# Design review: a minibinder against bacterial ferredoxin

The target is a bacterial ferredoxin, a member of the family of small iron-sulfur proteins that carry electrons.

Target sequence: MRVAEVSEIRPGTSKLVVGPFDKPMALFNVNGQIFAINAVCPHRGGPLAAGTLTGSVVGCPWHGWTFDVTTGQPDHPGGHSVAAYDVKVEGGVVYVGWLTR

Starting binder, 93 residues: QNVDFSGMSDGEKGRYLRALVQAHRDDPSLAFEKAFPAVKRMGLEMEEQHQALFFAMDDIMNDAQLDAFRDAVESSSSIDDFGRKFLDALAAQ

Predicted complex (target, then binder):
């Protein structure tokens, strides 16, 4: 599903988008590559698209839980993960799917 | 209650399923048992049924449950086969 253009998301920034079935997703530009995760932090639903991105790690603005946006995995052992979604970029356009391996 | 889905957009269907699942967020098996009959009535193709269920449930699943969902999608031959496999996997955890 088409959700954005790459030009809308500068390196080191993020964008809240709406995926299939109105799923809220957070897009992140990490050194020119786009990654997509669930926009809803698993802790208490904080807005990950509004979080601070440092390298590939986003911090939720509510309680500071951190996630690697390239995998959806927590930044430290014992943390919770967040769903990560497939991303395809063609012709400067960002497309998202629902499975990541 | 029997909700009429025939007038809903895909977005409205997605929001309905997520609300239903979130009402049972502490019990993924029960959440799925509530959502699964609904998704089957939404006039969606099987791939869309899998996708809508995944987006409704991914907020409440841990890593093992996410893997079980994906595995059940890949190994199932019908939506009912998927439902049985996924519920069995949830019960085993």
């Amino acid at each position: 599903m088409r959700v954005a253009e790459v030009s809308e998301i500068r390196p080191g920034t993020s964008k809240l988008v709406v995926g299939p079935f109105d799923k809220p997703m957070a897009l992140f530009n990490v050194n020119g590559q786009i990654f997509a995760i669930n926009a809803v932090c698993p802790h208490r639903g904080g807005p990950l698209a509004a979080g601070t991105l440092t390298g590939s790690v986003v911090g939720c603005p509510w309680h500071g839980w951190t996630f690697d946006v390239t995998t959806g995995q927590p930044d430290h052992p014992g943390g919770h993960s967040v769903a990560a979604y497939d991303v395809k970029v063609e012709g400067g356009v960002v497309y998202v799917g629902w499975l990541t391996r | 209650q029997n909700v009429d889905f025939s007038g809903m957009s895909d977005g409205e269907k997605g929001r309905y399923l997520r609300a239903l699942v979130q009402a049972h967020r502490d019990d993924p098996s029960l959440a799925f048992e509530k959502a699964f009959p609904a998704v089957k009535r939404m006039g969606l193709e099987m791939e869309e049924q899998h996708q809508a269920l995944f987006f409704a449930m991914d907020d409440i699943m841990n890593d093992a449950q996410l893997d079980a969902f994906r595995d059940a999608v890949e190994s199932s031959s019908s939506i009912d086969d998927f439902g049985r496999k996924f519920l069995d996997a949830l019960a085993a955890q």

The site on the target runs from Pro20, Phe21, Asp22 and Lys23, across Tyr85 and Trp98, to the loop around Ser81. The binder lays helix 3 through the middle, with helix 1 beside the target's Phe21 and Asp22, and helix 4 reaching its Ser81, Trp98 and Leu99. All structures and binding outcomes here are computed predictions, not measurements.

Each trial swaps binder residues in the baseline, meaning the best design so far. Swaps carry forward only when their variant becomes the new baseline.

## The central helix and its flanking arginines

Trial 1 is F54M/F55D/R70Y. The binder's Phe54 rests on target Tyr85 and Trp98, and its Arg70 on target Leu99. Binder Phe55 spans the target's Pro20, Lys23, Met25, Tyr85 and Trp98. If these swaps were made, binding would probably be severely compromised. The model cannot place the variant reliably. A plausible cause is that aspartate puts a charge where a ring covered largely nonpolar surface, though the swaps are not separated.

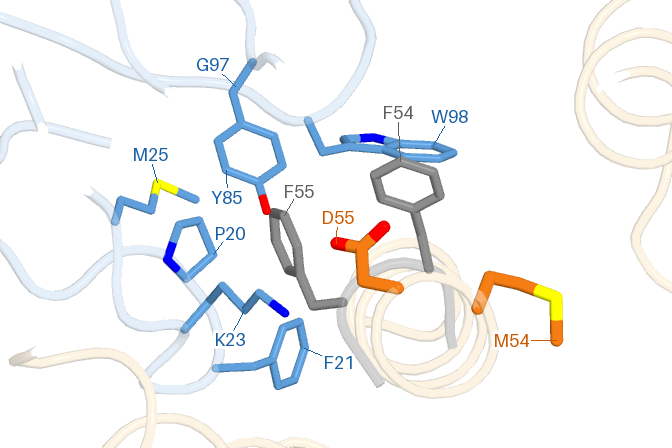
F55D and F54M on the baseline pose, with old side chains gray, new ones orange, and target residues including Lys23, Tyr85 and Trp98 blue. The close-ups each come from a single predicted structure, whose polar contacts are dashed; the text follows the consensus of the predictions, so the two can differ.

Trial 2, G11N/R70Y, replaces a glycine that grazes target Phe21 and Asp22, and the arginine against target Leu99. By the model's reckoning, the variant is about as good a binder as the baseline. Binder Asn11 hydrogen bonds to the backbone of target Asp22, and the tyrosine meets target Leu99 and Arg101. These peripheral contacts may only repay the cost of displacing water.

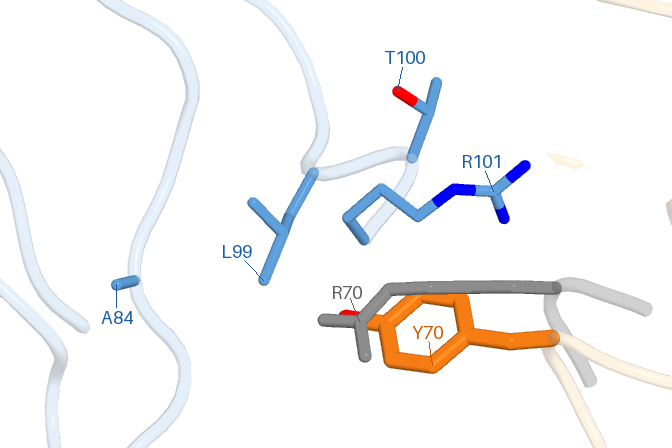
R70Y beside target Ala84, Leu99, Thr100 and Arg101.

Trial 3 is D10K/R18M. Binder Asp10 touches target Phe21, while binder Arg18 hydrogen bonds to the target backbone at Phe21 and Asp22 and lies along its Lys23. The variant is predicted to bind about as well as the baseline. Lysine keeps the Phe21 contact and methionine the Lys23 contact. The arginine's hydrogen bonds go, as do binder Asp59's links to target Lys23 and Asn38, suggesting that these are dispensable here.

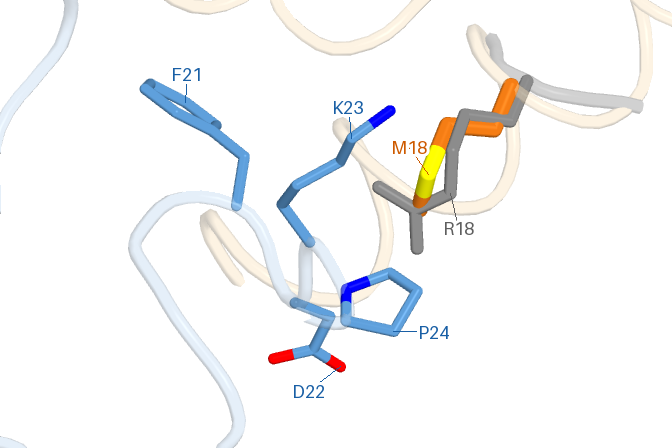
R18M beside target Phe21, Asp22, Lys23 and Pro24.

Trial 4, R15K/R18K/F55I, changes binder Arg15, which forms a salt bridge with target Asp22, along with the binder's backbone-binding Arg18 and central Phe55. In a word, the prediction is worse. Binder Lys15 finds no lasting partner, and its Lys18 brings a positive charge near target Lys23. The isoleucine reaches only that same target lysine. Lost coverage and poorer electrostatics could both contribute.

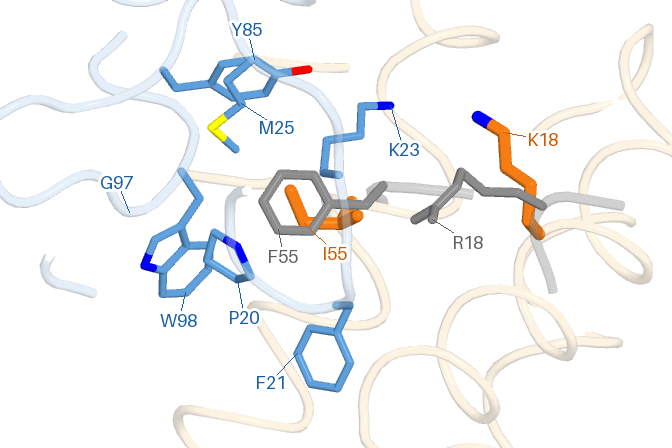
F55I and R18K with target Phe21, Lys23, Met25, Tyr85 and Trp98.

Trial 5 is R18A/L44T/F54V. Besides binder Arg18 and its hydrogen bonds, it alters binder Leu44, against target Phe21, and binder Phe54, against target Tyr85 and Trp98. With these swaps, binding would probably be badly compromised. No dependable bound arrangement emerges. All three side chains shrink, so the combined loss of packing is a reasonable guess.

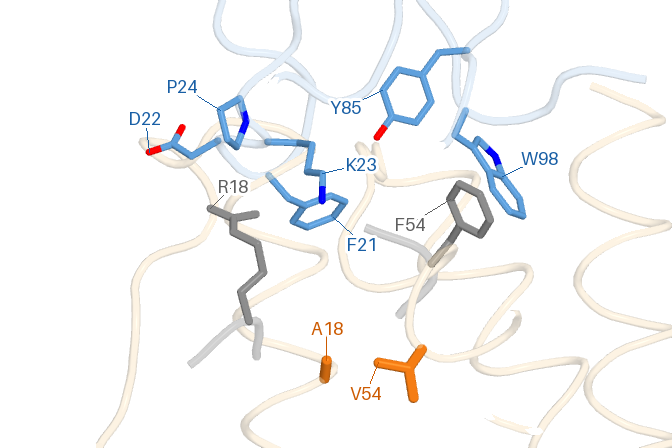
F54V and R18A on the baseline pose, near target Phe21, Asp22, Lys23, Tyr85 and Trp98.

Trial 6, R18E/F54Y, reverses the charge beside target Lys23 and adds a hydroxyl to the ring on target Tyr85 and Trp98. The model rates the variant roughly level with the baseline. The tyrosine keeps both aromatic partners and adds target Leu99. The glutamate makes no persistent contact, and binder Asp59 again loses its polar links. Preserving the ring seems sufficient at position 54, and the arginine again looks replaceable.

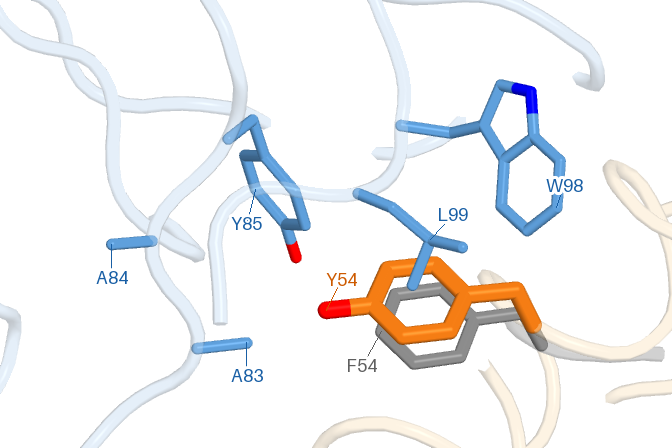
F54Y among target Ala83, Tyr85, Trp98 and Leu99.

Trial 7, R18L/R70D, removes the arginines lying against target Lys23 and Leu99 respectively. The variant is expected to bind less avidly than the baseline. The leucine does not engage, the aspartate only brushes target Trp98, and binder Asp59 loses its salt bridge. Since position 18 has tolerated other changes, suspicion falls on position 70, where aspartate may be too short to cover target Leu99 as arginine and tyrosine do.

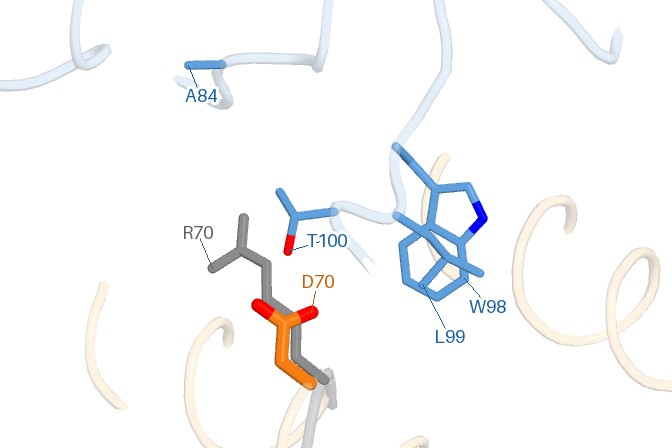
R70D near target Ala84, Trp98, Leu99 and Thr100.

## Around the target's Phe21, Tyr85 and Trp98

Trial 8 is G11F/H50Y. Binder Gly11 sits at the fringe of target Phe21 and Asp22, and binder His50 leans on target Trp98. Summed up in a word, the computed effect is neutral. The phenylalanine reaches target Met1, Val18, Phe21 and Asp22, while the tyrosine keeps the histidine's partner. The contacts do not explain why the extra coverage brings no gain.

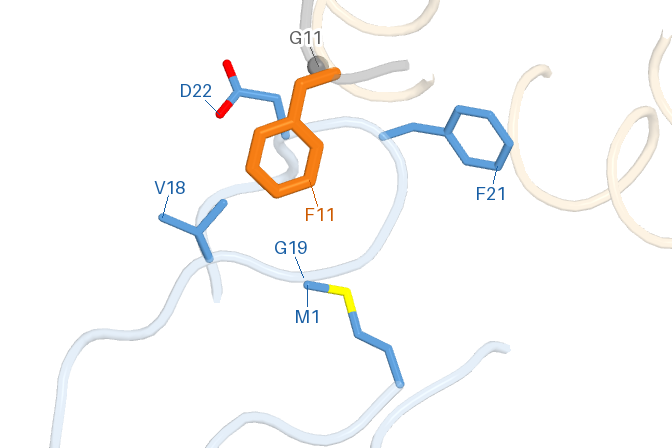
G11F with target Met1, Val18, Phe21 and Asp22.

Trial 9, G11R/G14I/L44I, surrounds target Phe21, which both binder glycines skim and binder Leu44 presses against. Were these swaps made, binding would probably suffer greatly. The model settles on no trustworthy complex. Position 11 has accepted larger residues, so crowding by isoleucine at position 14 is one possibility, but the new charge and the reshaped residue 44 cannot be excluded.

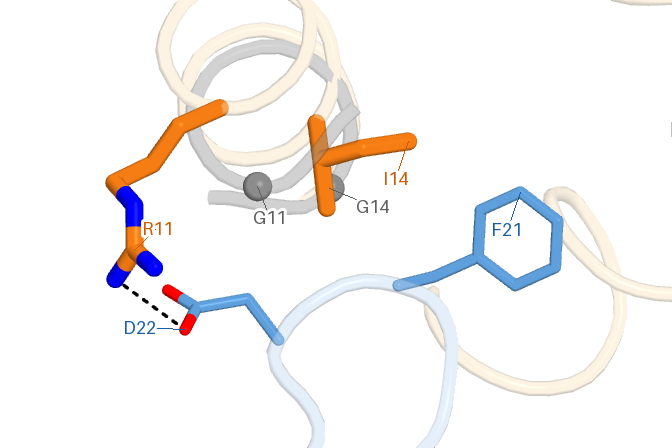
G11R and G14I beside target Phe21 and Asp22.

Trial 10 is H50F/D58W. Binder His50 contacts target Trp98, and binder Asp58 forms a salt bridge with the target's Lys23, hydrogen bonds to its Tyr85 and touches its Ala83. By the model's reckoning, this is a far weaker binder than the baseline. Its placement is too uncertain to read contacts from. Tryptophan probably fits poorly where a small carboxylate satisfied polar partners.

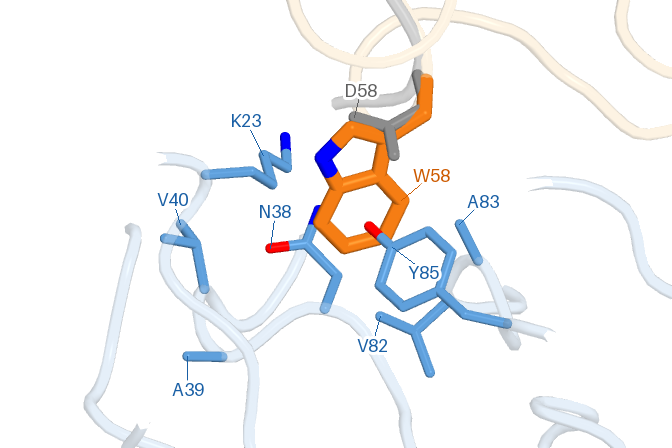
D58W on the baseline pose, among target Lys23, Asn38, Val40, Ala83 and Tyr85.

Trial 11 is Q51M/L66M. Binder Gln51 lies among target Pro20, Phe21 and Trp98, whereas binder Leu66 has no regular target partner. The variant is predicted to bind more avidly than the baseline, and takes its place. Binder Met51 keeps the same neighbors and binder Met66 reaches target Ala83, although binder Phe54 leaves target Tyr85. Methionine plausibly suits the nonpolar rings better than an amide does, but either swap could supply the gain.

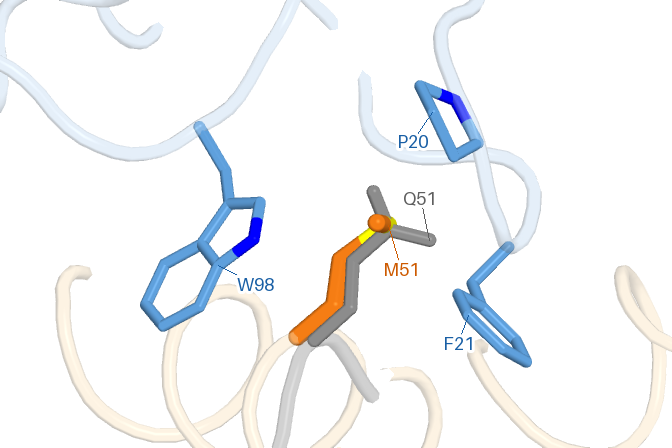
Q51M among target Pro20, Phe21 and Trp98.

## The polar patch and the target's Ser81 loop

Trial 12 is D26G/D58E. Binder Asp26 is a loop residue with no sustained target contact. Binder Asp58 now pairs with the target's Lys23, hydrogen bonds to its Asn38 and Tyr85, and touches its Ala83. The one-word prediction is better, and this becomes the baseline. Glutamate keeps those polar bonds and also nestles against the same partners. Binder Phe55 gains target Phe21 and binder Asp63 gains a bond to the backbone of target Ser81, while binder Met66 slips off target Ala83. The longer acid may seat the helix better, though the glycine, still without a target contact, could act indirectly.

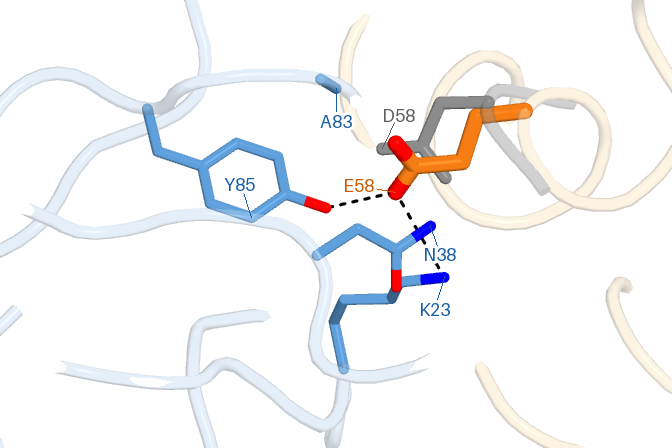
D58E with target Lys23, Asn38, Ala83 and Tyr85.

Trial 13 is H50R/A52V/D63N. The histidine touches target Trp98, the alanine touches target Phe21, and the aspartate hydrogen bonds to target Ser81. With these swaps, binding would probably be improved, and all three enter the baseline. Arginine and valine retain their predecessors' partners. Binder Asn63 keeps the Ser81 bonds, adds one to the backbone of target Gly79 and rests against target His80. Unlike a carboxylate, an amide can donate hydrogen bonds, which may suit this loop, though its contribution is not isolated.

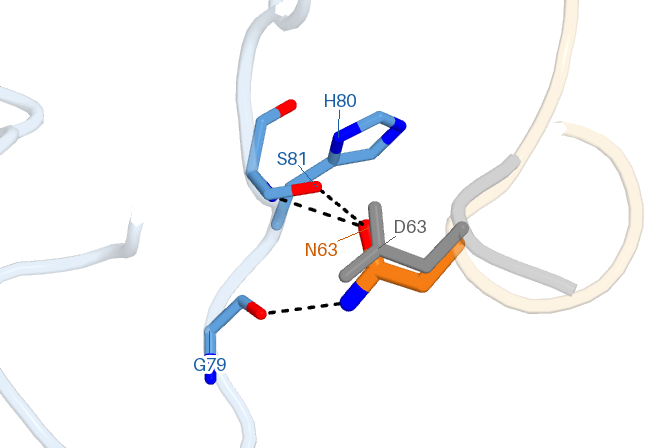
D63N beside target Gly79, His80 and Ser81.

Trial 14, R50L/N63D, replaces the arginine on target Trp98 and the asparagine that engages target Gly79, His80 and Ser81. The model judges the variant a weaker binder than the baseline. Leucine still meets Trp98, but aspartate holds only Ser81, and binder Glu58 loses its hydrogen bond to target Asn38. This supports a preference for the amide, with the caveat that position 50 changes in both comparisons.

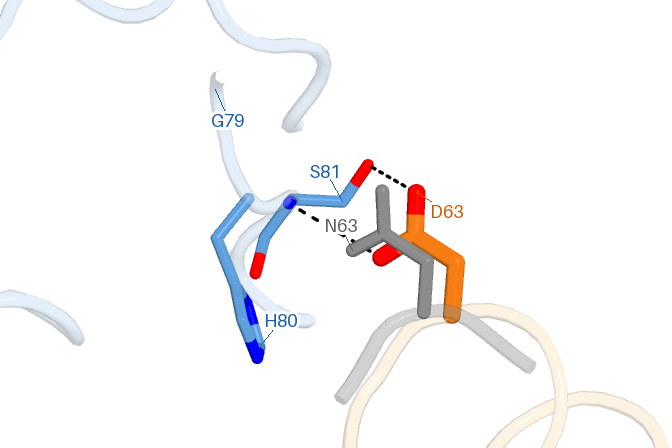
N63D at the target loop of Gly79, His80 and Ser81.

## Across the face of binder helix 3 and its neighbors

Trial 15 is E47A/E58Y. Binder Glu47 lies against target Trp98 and hydrogen bonds to it, while binder Glu58 links target Lys23, Asn38 and Tyr85. The variant is expected to bind far less avidly than the baseline. No convincing docked structure results. Losing both carboxylates probably dismantles those bonds, and tyrosine at position 58, like tryptophan, may be too bulky.

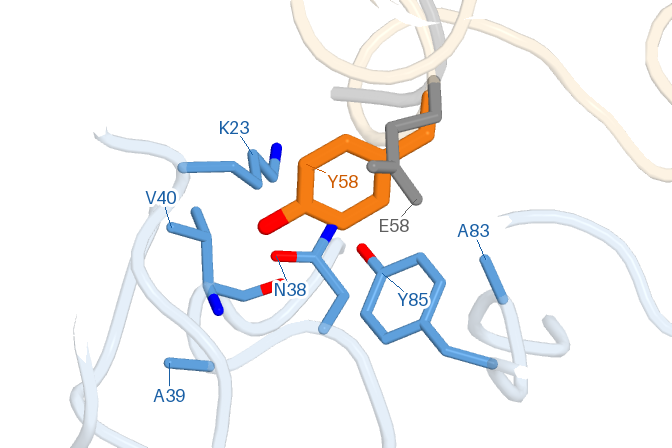
E58Y on the baseline pose, near target Lys23, Asn38, Val40 and Tyr85.

Trial 16, R18L/F55I, revisits the arginine bonded to the target backbone and the ring now spanning target Pro20, Phe21, Lys23, Met25, Tyr85 and Trp98. In brief, the prediction is much worse. Leucine makes no stable contact, and isoleucine keeps the target's Pro20, Phe21 and Lys23 but loses the rest. Given the tolerance seen at position 18, the missing ring is the likelier cause.

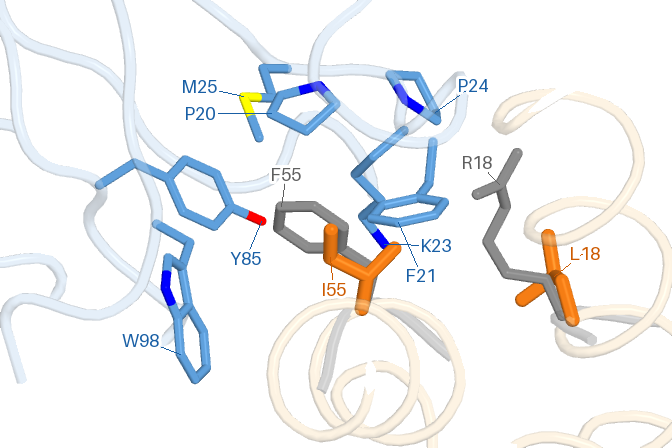
F55I and R18L with target Pro20, Phe21, Lys23, Met25, Tyr85 and Trp98.

Trial 17 is D10S/M66I. Binder Asp10 touches target Phe21, and binder Met66 has been back on target Ala83 since trial 13. If these swaps were made, binding would probably be heavily compromised. Serine keeps its contact, but isoleucine loses the target, and binder Asp59 comes away from target Val40. A shorter, beta-branched residue may reach poorly and unsettle helix 4, although these modest contact changes hardly explain so large a drop.

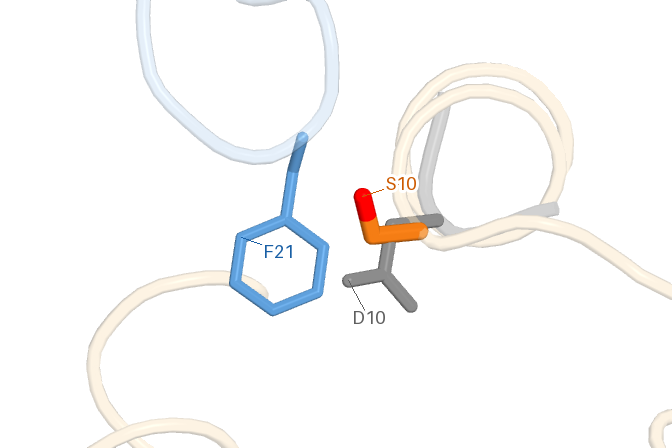
D10S beside target Phe21.

Trial 18, E58R/M66L, changes the glutamate bonded to target Lys23, Asn38 and Tyr85, and the methionine on target Ala83. By the model's reckoning, the variant is a much weaker binder than the baseline. Arginine lies against target Ala83 and Tyr85 without the polar bonds, and leucine has no consistent partner. Earlier baselines also carry leucine at position 66, so the charge reversal near target Lys23 is probably the larger problem.

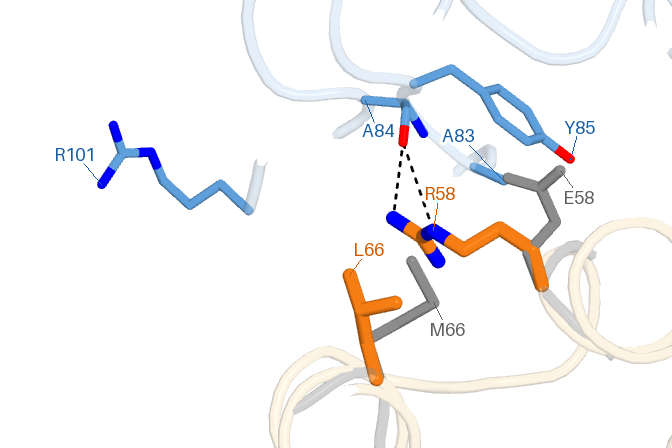
E58R and M66L, with the old binder laid onto the new pose, near target Ala83, Ala84, Tyr85 and Arg101.

## The whole interface

The best design is the trial 13 variant, which carries D26G/H50R/Q51M/A52V/D58E/D63N/L66M and is predicted to bind far better than the start.

Final sequence: QNVDFSGMSDGEKGRYLRALVQAHRGDPSLAFEKAFPAVKRMGLEMEEQRMVLFFAMEDIMNNAQMDAFRDAVESSSSIDDFGRKFLDALAAQ

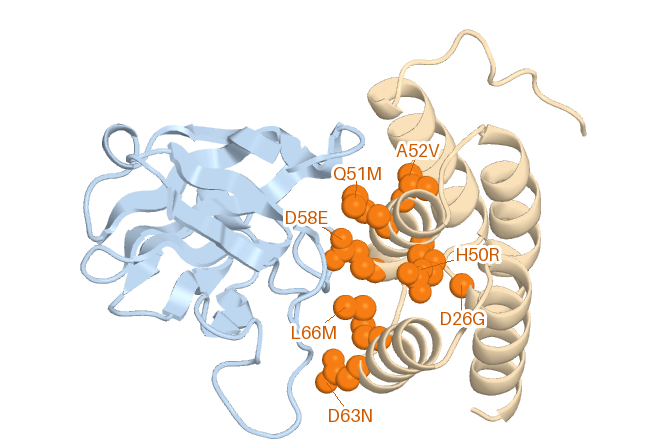
The final complex, with the target pale blue, the binder pale orange, and side chains that differ from the start as orange spheres.

The predictions favor a nonpolar face on binder helix 3 over the target's Pro20, Phe21, Tyr85 and Trp98, with phenylalanine at 55, an aromatic ring at 54 and methionine at 51. Beside it they favor an acid at binder position 58, preferably glutamate, to engage target Lys23, Asn38 and Tyr85. On binder helix 4, they lean toward asparagine at 63 for the target's Ser81 loop, methionine at 66 for its Ala83, and a long or aromatic side chain at 70 for its Leu99. Every trial combines swaps, so each preference is an inference.

Binder positions 10, 11, 18 and 50 each accept some substitutions, and extra contacts from position 11 bring no predicted gain. The predictions argue against shrinking the rings at 54 and 55, placing an aromatic or positive residue at 58, shortening 66 or 70, and, less certainly, enlarging the binder's Gly14 or disturbing its Leu44.